# Reading the interface of a minibinder against a DUF504 protein

The starting design is a helical minibinder of 94 residues that lays its first and third helices against the strands and loops of its target, a DUF504 domain-containing protein.

Target sequence: MPDRKYIIESRRYIGEDGKTRFDKWVTNAKVVEIKHEEQYLVFFPLEGEYAGKKHYIPFSNIHIVREV

Starting binder sequence: GNKKLSLSELLREFSISFLQLASFLEEGISIKDYIKEARETIKKGRELLSFFKNKNYKPKSEEDREAYENREELSKTIQYIINRLEEEIKEAEQ

Predicted complex (target, then binder):
């Protein structure tokens, strides 16, 4: 099975500078937990400053998940 | 009665469904069950594409407006995923 990467993109928000922003993280299916009852994802980003550190995103804050 | 998901709800369900398929591959679910779930994901994706082609659609929430404003990029992403899943299903049914 190929080692696939996914991008999680958050809903947009307005930063303190008044500009629209959103977050995105690159992750791998092996490190994603889908908490259906609690309605959030747990994942570990593969890149960036906080690579390897546990992250949480509520389902309501997910804009889209796509494949790299 | 028919219960209709909002645009943002459907987009969220599509995204979670897509991740669930990836998780199923790691868990070793049967190929038959994988194909069934992949078809459900494709169905959600096609409903989203239909939403995005509706020029008369009027968003009722900020979330729906955000999704609709991004419809061009989202449609490309969703179509790519649908095409990928359709190929996987064809290969699995050989």
């Amino acid at each position: 099975m190929p080692d696939r990467k996914y991008i999680i993109e958050s809903r947009r928000y307005i930063g303190e500078d008044g500009k629209t922003r959103f977050d995105k993280w690159v992750t791998n299916a092996k490190v994603v937990e889908i908490k259906h009852e609690e309605q959030y994802l747990v994942f570990f980003p593969l890149e960036g400053e906080y690579a390897g550190k546990k992250h949480y995103i509520p389902f309501s804050n997910i804009h889209i998940v796509r494949e790299v | 009665g028919n219960k209709k998901l909002s645009l943002s709800e459907l987009l969220r369900e599509f995204s979670i469904s897509f991740l669930q398929l990836a998780s199923f591959l790691e868990e070793g679910i049967s190929i038959k069950d994988y194909i069934k779930e992949a078809r459900e994901t494709i169905k959600k994706g096609r409903e989203l594409l239909s939403f995005f082609k509706n020029k008369n659609y009027k968003p009722k929430s900020e979330e729906d407006r955000e999704a609709y404003e991004n419809r061009e990029e989202l449609s490309k992403t969703i179509q790519y995923i649908i095409n990928r899943l359709e190929e996987e299903i064809k290969e699995a049914e050989q």

Helix 1 supplies most of the hydrophobic contact. Its Leu11, Ile16, Phe18, Leu19 and Ala22 cover a target surface that includes Tyr6, Val32, Leu41, Phe59, Ile64 and Val65. Helix 3 is more polar: its Glu63, Glu66 and Glu69 face a target loop bearing Arg11 and Arg12, while its Arg84 forms a salt bridge with target Glu67.

None of these binders was made or assayed, so every structure and binding effect is a prediction. Each mutant is compared with the baseline, the best design up to that point, and its mutations are carried forward only if it becomes the new baseline.

## The charged contacts and target Tyr6

The first mutant combines L25K, E66D and R84K, and its predicted binding is reduced. Binder Leu25 rests against target Met1, whereas lysine finds no steady partner. Binder Glu66 hydrogen-bonds to the backbone of target Arg12 and touches target His63, but aspartate, one carbon shorter, only grazes that arginine. Binder Lys84 loses the salt bridge to target Glu67 while staying near the like charge of target Arg4. Any of these losses could contribute.

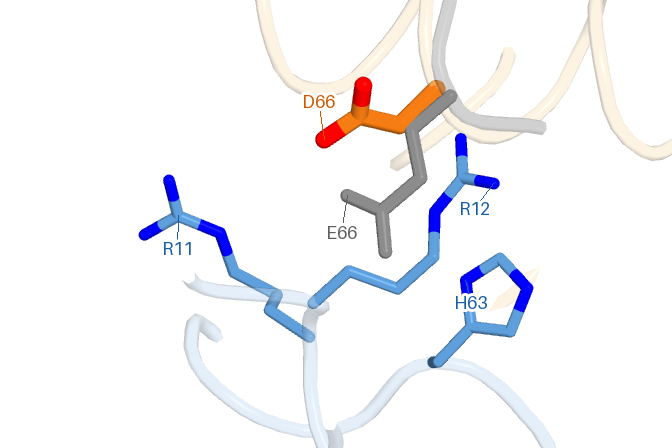
E66D beside target Arg11, Arg12 and His63, with the old side chain in gray, the new one in orange and target residues in blue. Here and below, any dashes link polar atoms that lie close in one sampled model; a bond that most other predictions lack is treated as absent in the text.

A22I with Y80K is predicted to be strongly deleterious. In the baseline, binder Ala22 sits against target Tyr6, and binder Tyr80 on helix 3 just brushes target Glu67. The mutant cannot be placed reliably on the target, so its new contacts are unknown. A branched isoleucine may be too large for a space that suits a methyl group, though the lysine could also matter.

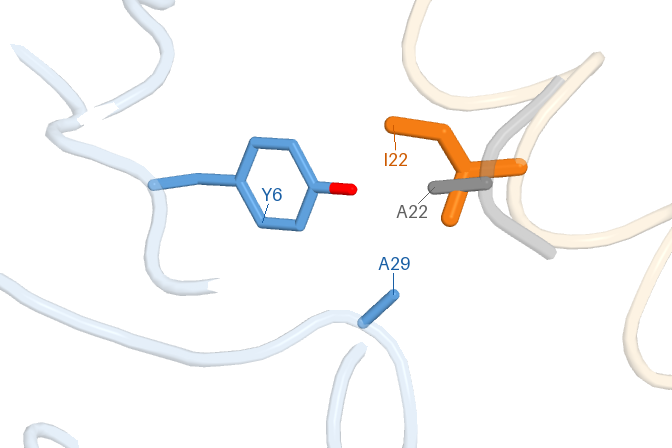
A22I with target Tyr6 and Ala29.

## The hydrophobic face of helix 1

Pairing L11S with I16Y gives far lower predicted affinity. Binder Leu11 normally lies against target His63 and Ile64, and binder Ile16 against target Leu41 and Phe59. No dependable bound structure emerges for the mutant. Plausibly, serine removes nonpolar surface at one site while tyrosine crowds the other.

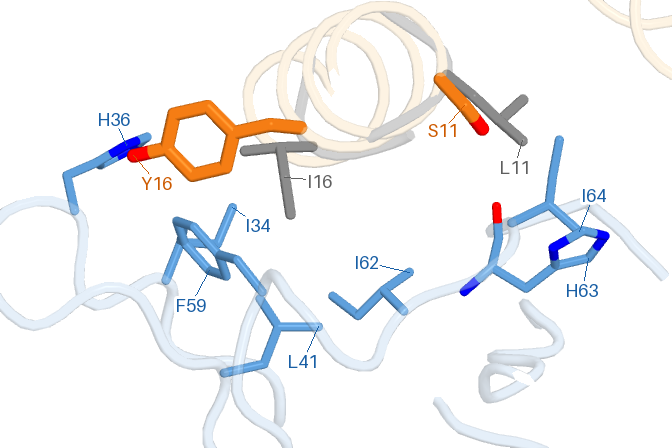
I16Y and L11S laid onto the baseline's pose, near target Leu41, Phe59, His63 and Ile64.

For L11N with Q20L, the predicted effect is strongly negative. A polar amide replaces the leucine beside target Ile64. Farther along the helix, binder Gln20 touches target Ile34 and hydrogen-bonds to target His36, a bond that a leucine side chain cannot make. The mutant's placement is uncertain, but both polar replacements of Leu11 have now fared badly. That suggests a need for a hydrophobic side chain, although neither was tried alone.

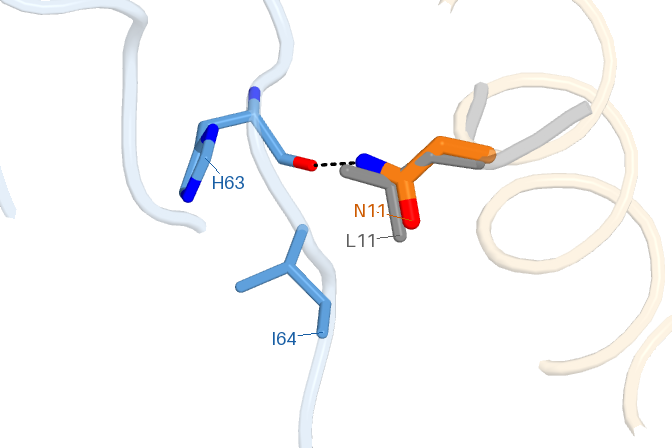
L11N next to target His63 and Ile64.

## The rim and the target's C-terminal strand

E26V and Y80F together are predicted to weaken binding greatly. Binder Glu26, at the end of helix 1, lies against target Met1, Ala29 and Lys30, where its negative charge may complement the lysine. Valine removes that charge and is less suited to a helix, while Phe80 lacks the hydroxyl of the binder tyrosine near target Glu67. Without a trustworthy model of the complex, these remain possible explanations.

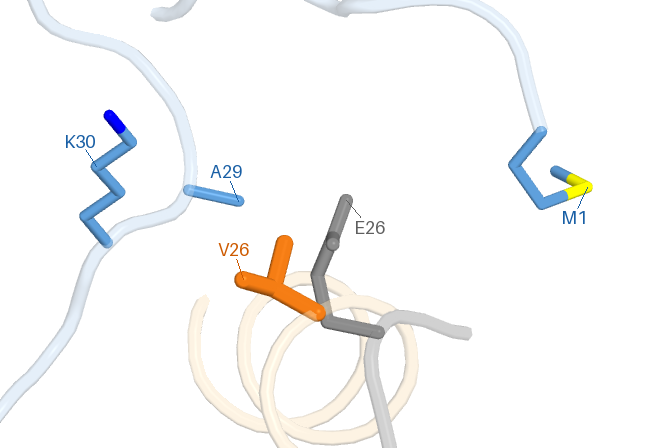
E26V among target Met1, Ala29 and Lys30.

With E69D and T77F, both on helix 3, predicted binding is sharply reduced. Binder Glu69 forms a salt bridge with target Arg12, and binder Thr77 fits against Ile64 and Arg66 on the target's C-terminal strand. How the mutant would sit is unresolved. The shorter acid may reach its partner less easily, and a phenyl ring may not fit where threonine does.

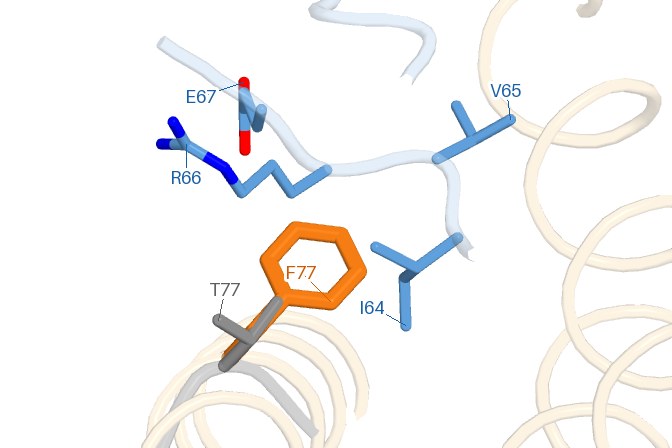
T77F superimposed on the baseline's pose, beside target Ile64, Val65, Arg66 and Glu67.

The mutant carrying R12W and N70M has much lower predicted affinity. The binder's own Arg12, on helix 1, lies along target Phe59 and Ser60 and hydrogen-bonds to the Phe59 backbone. Binder Asn70 hydrogen-bonds to target His63. The mutant has no well-defined binding position, perhaps because its largely nonpolar replacements cannot reproduce these bonds.

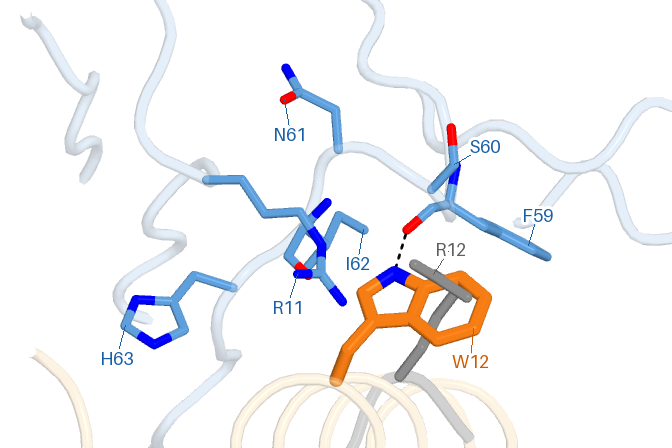
Binder mutation R12W near target Phe59, Ser60, Asn61 and His63.

S15N, S17I and E66D are jointly predicted to be highly deleterious. Binder Ser15 tucks against target Ile64 and Val65 and hydrogen-bonds to the Val65 backbone, an approach that may leave little room for asparagine. Binder Ser17 has no lasting target contact, while shortening Glu66 again puts its bond to target Arg12 at risk. The modelled complex is too uncertain to separate these effects.

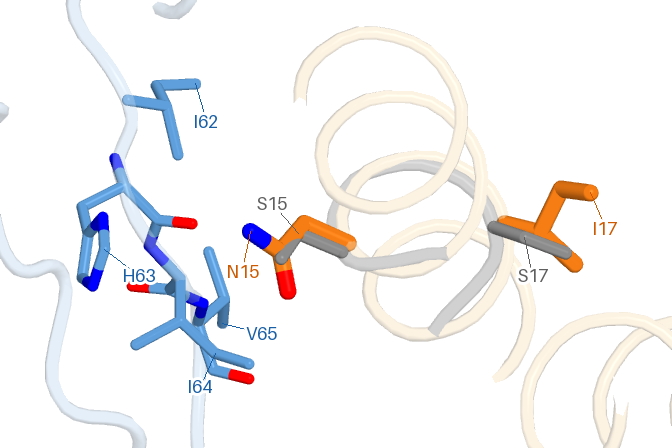
S15N and S17I laid onto the baseline's pose, with target Ile62, His63, Ile64 and Val65.

## The patch around target Tyr6 and Val65

Combining L19Q, A22L and I81Q has a large negative predicted effect. Binder Leu19 nestles among target Tyr6, Val32, Leu41 and Val65, with binder Ala22 beside the same tyrosine and binder Ile81 at the fringe of Val65. The new contacts cannot be assigned. Burying a polar glutamine in this patch is likely to be costly, and leucine at position 22, like isoleucine before it, may be too bulky.

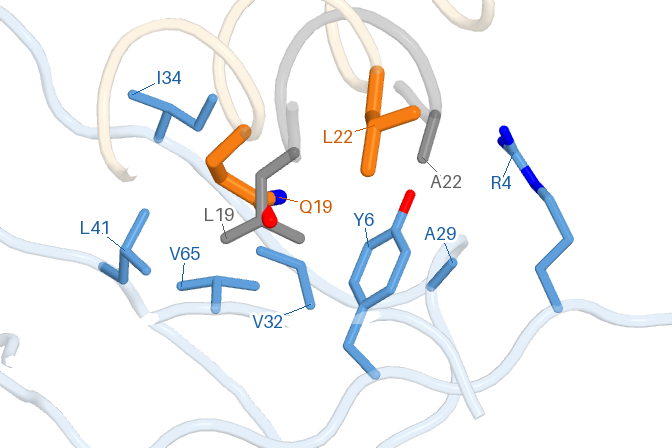
L19Q and A22L facing target Tyr6, Ala29, Val32, Leu41 and Val65.

F18W plus R84Y is predicted to weaken binding severely. Binder Phe18 contacts target Tyr6 and Glu67, and binder Arg84 pairs with that same glutamate. The mutant settles into no convincing arrangement. Tryptophan needs more room and tyrosine cannot form the salt bridge, so both may disturb the same corner of the interface.

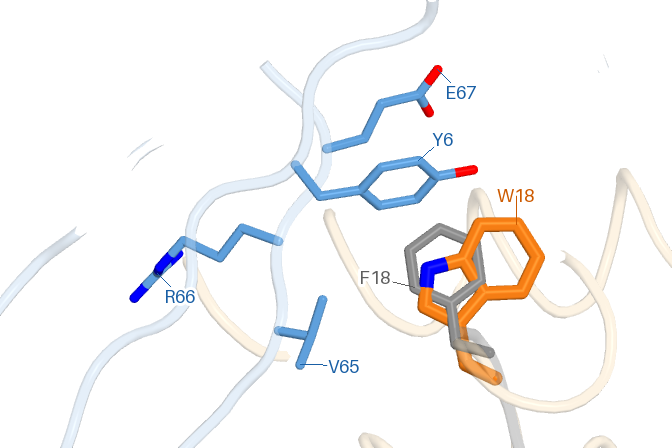
F18W beside target Tyr6, Val65, Arg66 and Glu67.

When R12K, S15N and L19R are made together, predicted binding is greatly reduced. The original binder residues provide hydrogen bonds to the backbone of target Phe59 and Val65, along with the leucine in the hydrophobic patch. No reliable structure shows what replaces those contacts. A charge in a nonpolar site is a plausible cause, but the other two mutations could also contribute.

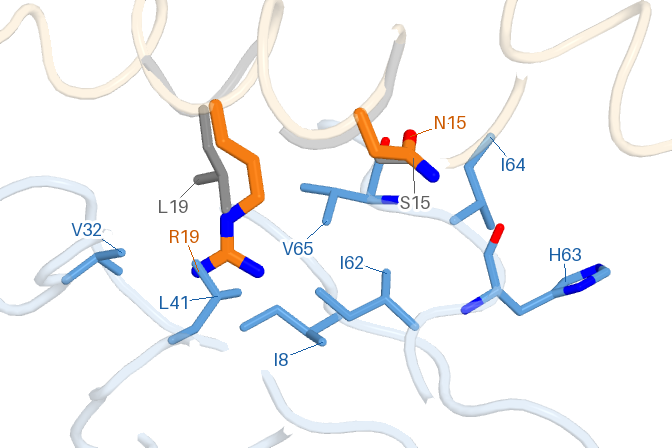
L19R and S15N overlaid on the baseline's pose, near target Val32, Leu41, Ile64 and Val65.

## The helix ends and the target's arginine loop

E26D with E63P is predicted to be beneficial, and this mutant becomes the baseline. Binder Asp26 only skims target Lys30, where glutamate contacted target Met1, Ala29 and Lys30. Binder Pro63 stays against target Arg11 but gives up the salt bridge. These thinner contacts do not explain the gain. Proline may steady the start of helix 3, where its ring is more easily accommodated than in mid-helix.

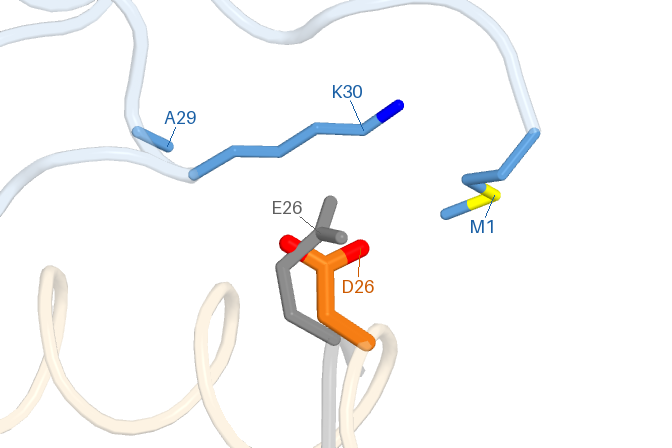
E26D with target Met1, Ala29 and Lys30.

Adding E66D and R84N to this baseline makes predicted affinity far lower. Binder Glu66 here has a salt bridge to target Arg11, a hydrogen bond to the backbone of target Arg12 and contact with target His63. Aspartate engages only target Arg12, forming a salt bridge, while binder Glu62 loses its own bridge to that residue. Binder Asn84 has no steady target contact, so the pairing with target Glu67 goes too. Side-chain reach appears to matter at one or both positions.

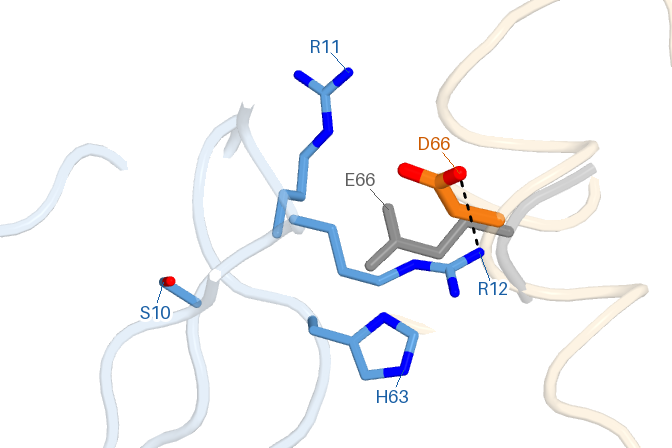
E66D alongside target Ser10, Arg11, Arg12 and His63.

## Around target Ile34 and Ala29

Q20W and Y34M are predicted to strengthen binding, and both join the baseline. Binder Trp20 keeps the contact with target Ile34 but drops the hydrogen bond to target His36. On helix 2, binder Met34 loses the tyrosine's glancing contact with target Arg4. Elsewhere, binder Ile16, Ser23 and Asp26 gain contacts with target Ile62, Ala29 and Arg4, respectively. Binder Phe18 loses touch with target Arg66 and Glu67, and binder Glu66 loses its salt bridge to target Arg11. The benefit may reflect a small resettling of the interface, and neither mutation can be credited alone.

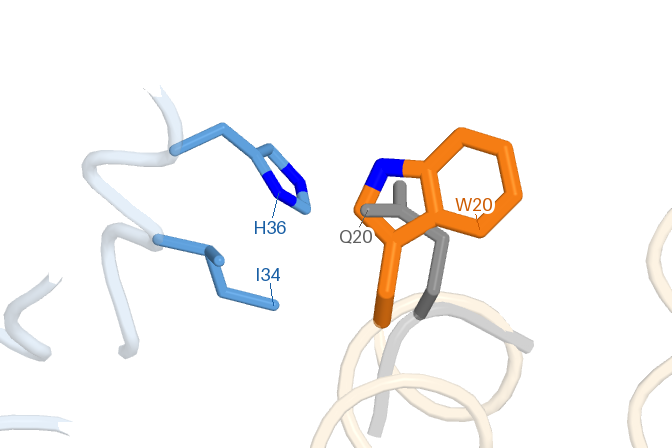
Q20W beside target Ile34 and His36.

With W20Q, S30P and E91K, predicted binding is improved, making this mutant the baseline. The restored binder Gln20 touches target Ile34 as tryptophan did, and binder positions 30 and 91 have no steady target contact before or after. Binder Ser23 gains a hydrogen bond to the backbone of target Ala29. Meanwhile, binder Leu19 loses contact with target Tyr6, binder Glu66 loses a salt bridge to target Arg12, and binder Tyr80 loses a hydrogen bond to target Glu67. The contacts offer no clear explanation, though Pro30 might stiffen the loop after helix 1. Tryptophan at position 20 appears dispensable.

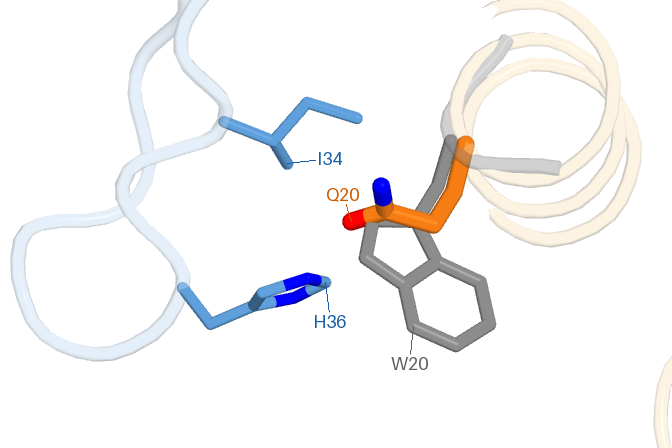
W20Q beside target Ile34 and His36.

## Across helices 1 and 3

For F18L, E66D and R84H together, the predicted effect is strongly negative. In the baseline, binder Phe18 leans on target Tyr6, and binder Glu66 spans target Arg11, Arg12 and His63. Binder Arg84 hydrogen-bonds to target Tyr6 and pairs with target Glu67. The mutant's bound arrangement is unclear, but each replacement is smaller or shorter and may fall short of these partners. Histidine is also mostly uncharged at neutral pH.

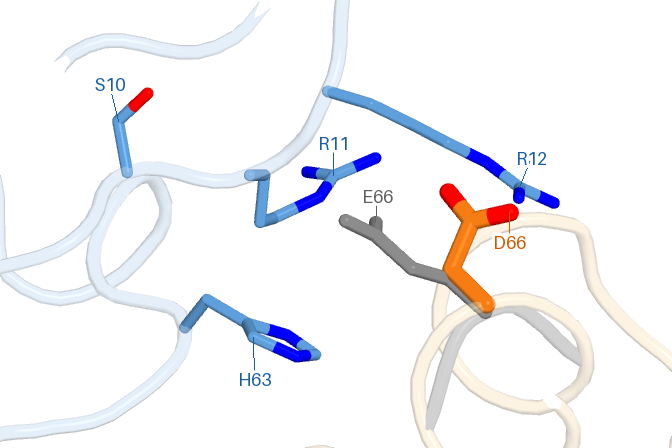
E66D laid onto the baseline's pose, with target Ser10, Arg11, Arg12 and His63.

## What this target wants from a binder

The best design in the series carries E26D, S30P, Y34M, E63P and E91K. Its predicted binding is greatly improved over the start, and its interface is modelled with confidence.

Final binder sequence: GNKKLSLSELLREFSISFLQLASFLDEGIPIKDMIKEARETIKKGRELLSFFKNKNYKPKSEPDREAYENREELSKTIQYIINRLEEEIKKAEQ

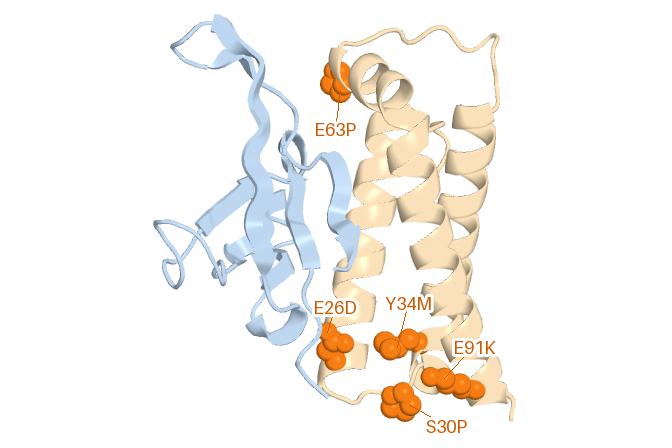
The whole final complex, with the target in pale blue, the binder in pale orange and side chains that differ from the start as orange spheres.

Because every mutant changes several residues, preferences at single positions are inferences. On binder helix 1, the predictions favor hydrophobic side chains of the existing size: Leu11 against target Ile64, Ile16 against target Phe59, Phe18 against target Tyr6, and Leu19 among target Val32, Leu41 and Val65. They favor small residues at binder positions 15 and 22, and hydrogen bonds to the target backbone from binder Arg12, Ser15 and Ser23. Binder position 20 accepts glutamine or tryptophan, and an acid suits position 26 near target Arg4 and Lys30.

On binder helix 3, the predictions favor long acidic side chains at positions 66 and 69, facing the target's arginine loop. They also favor keeping binder Asn70 at target His63, Leu74 and a compact Thr77 against target Ile64, and Arg84 reaching to target Tyr6 and Glu67. Proline is accommodated at binder positions 30 and 63.

The changes to avoid are those that recur in mutants with lower predicted affinity: polar or charged residues at binder positions 11 and 19, extra bulk at 15 and 22, a shortened Glu66 and the replacement of Arg84.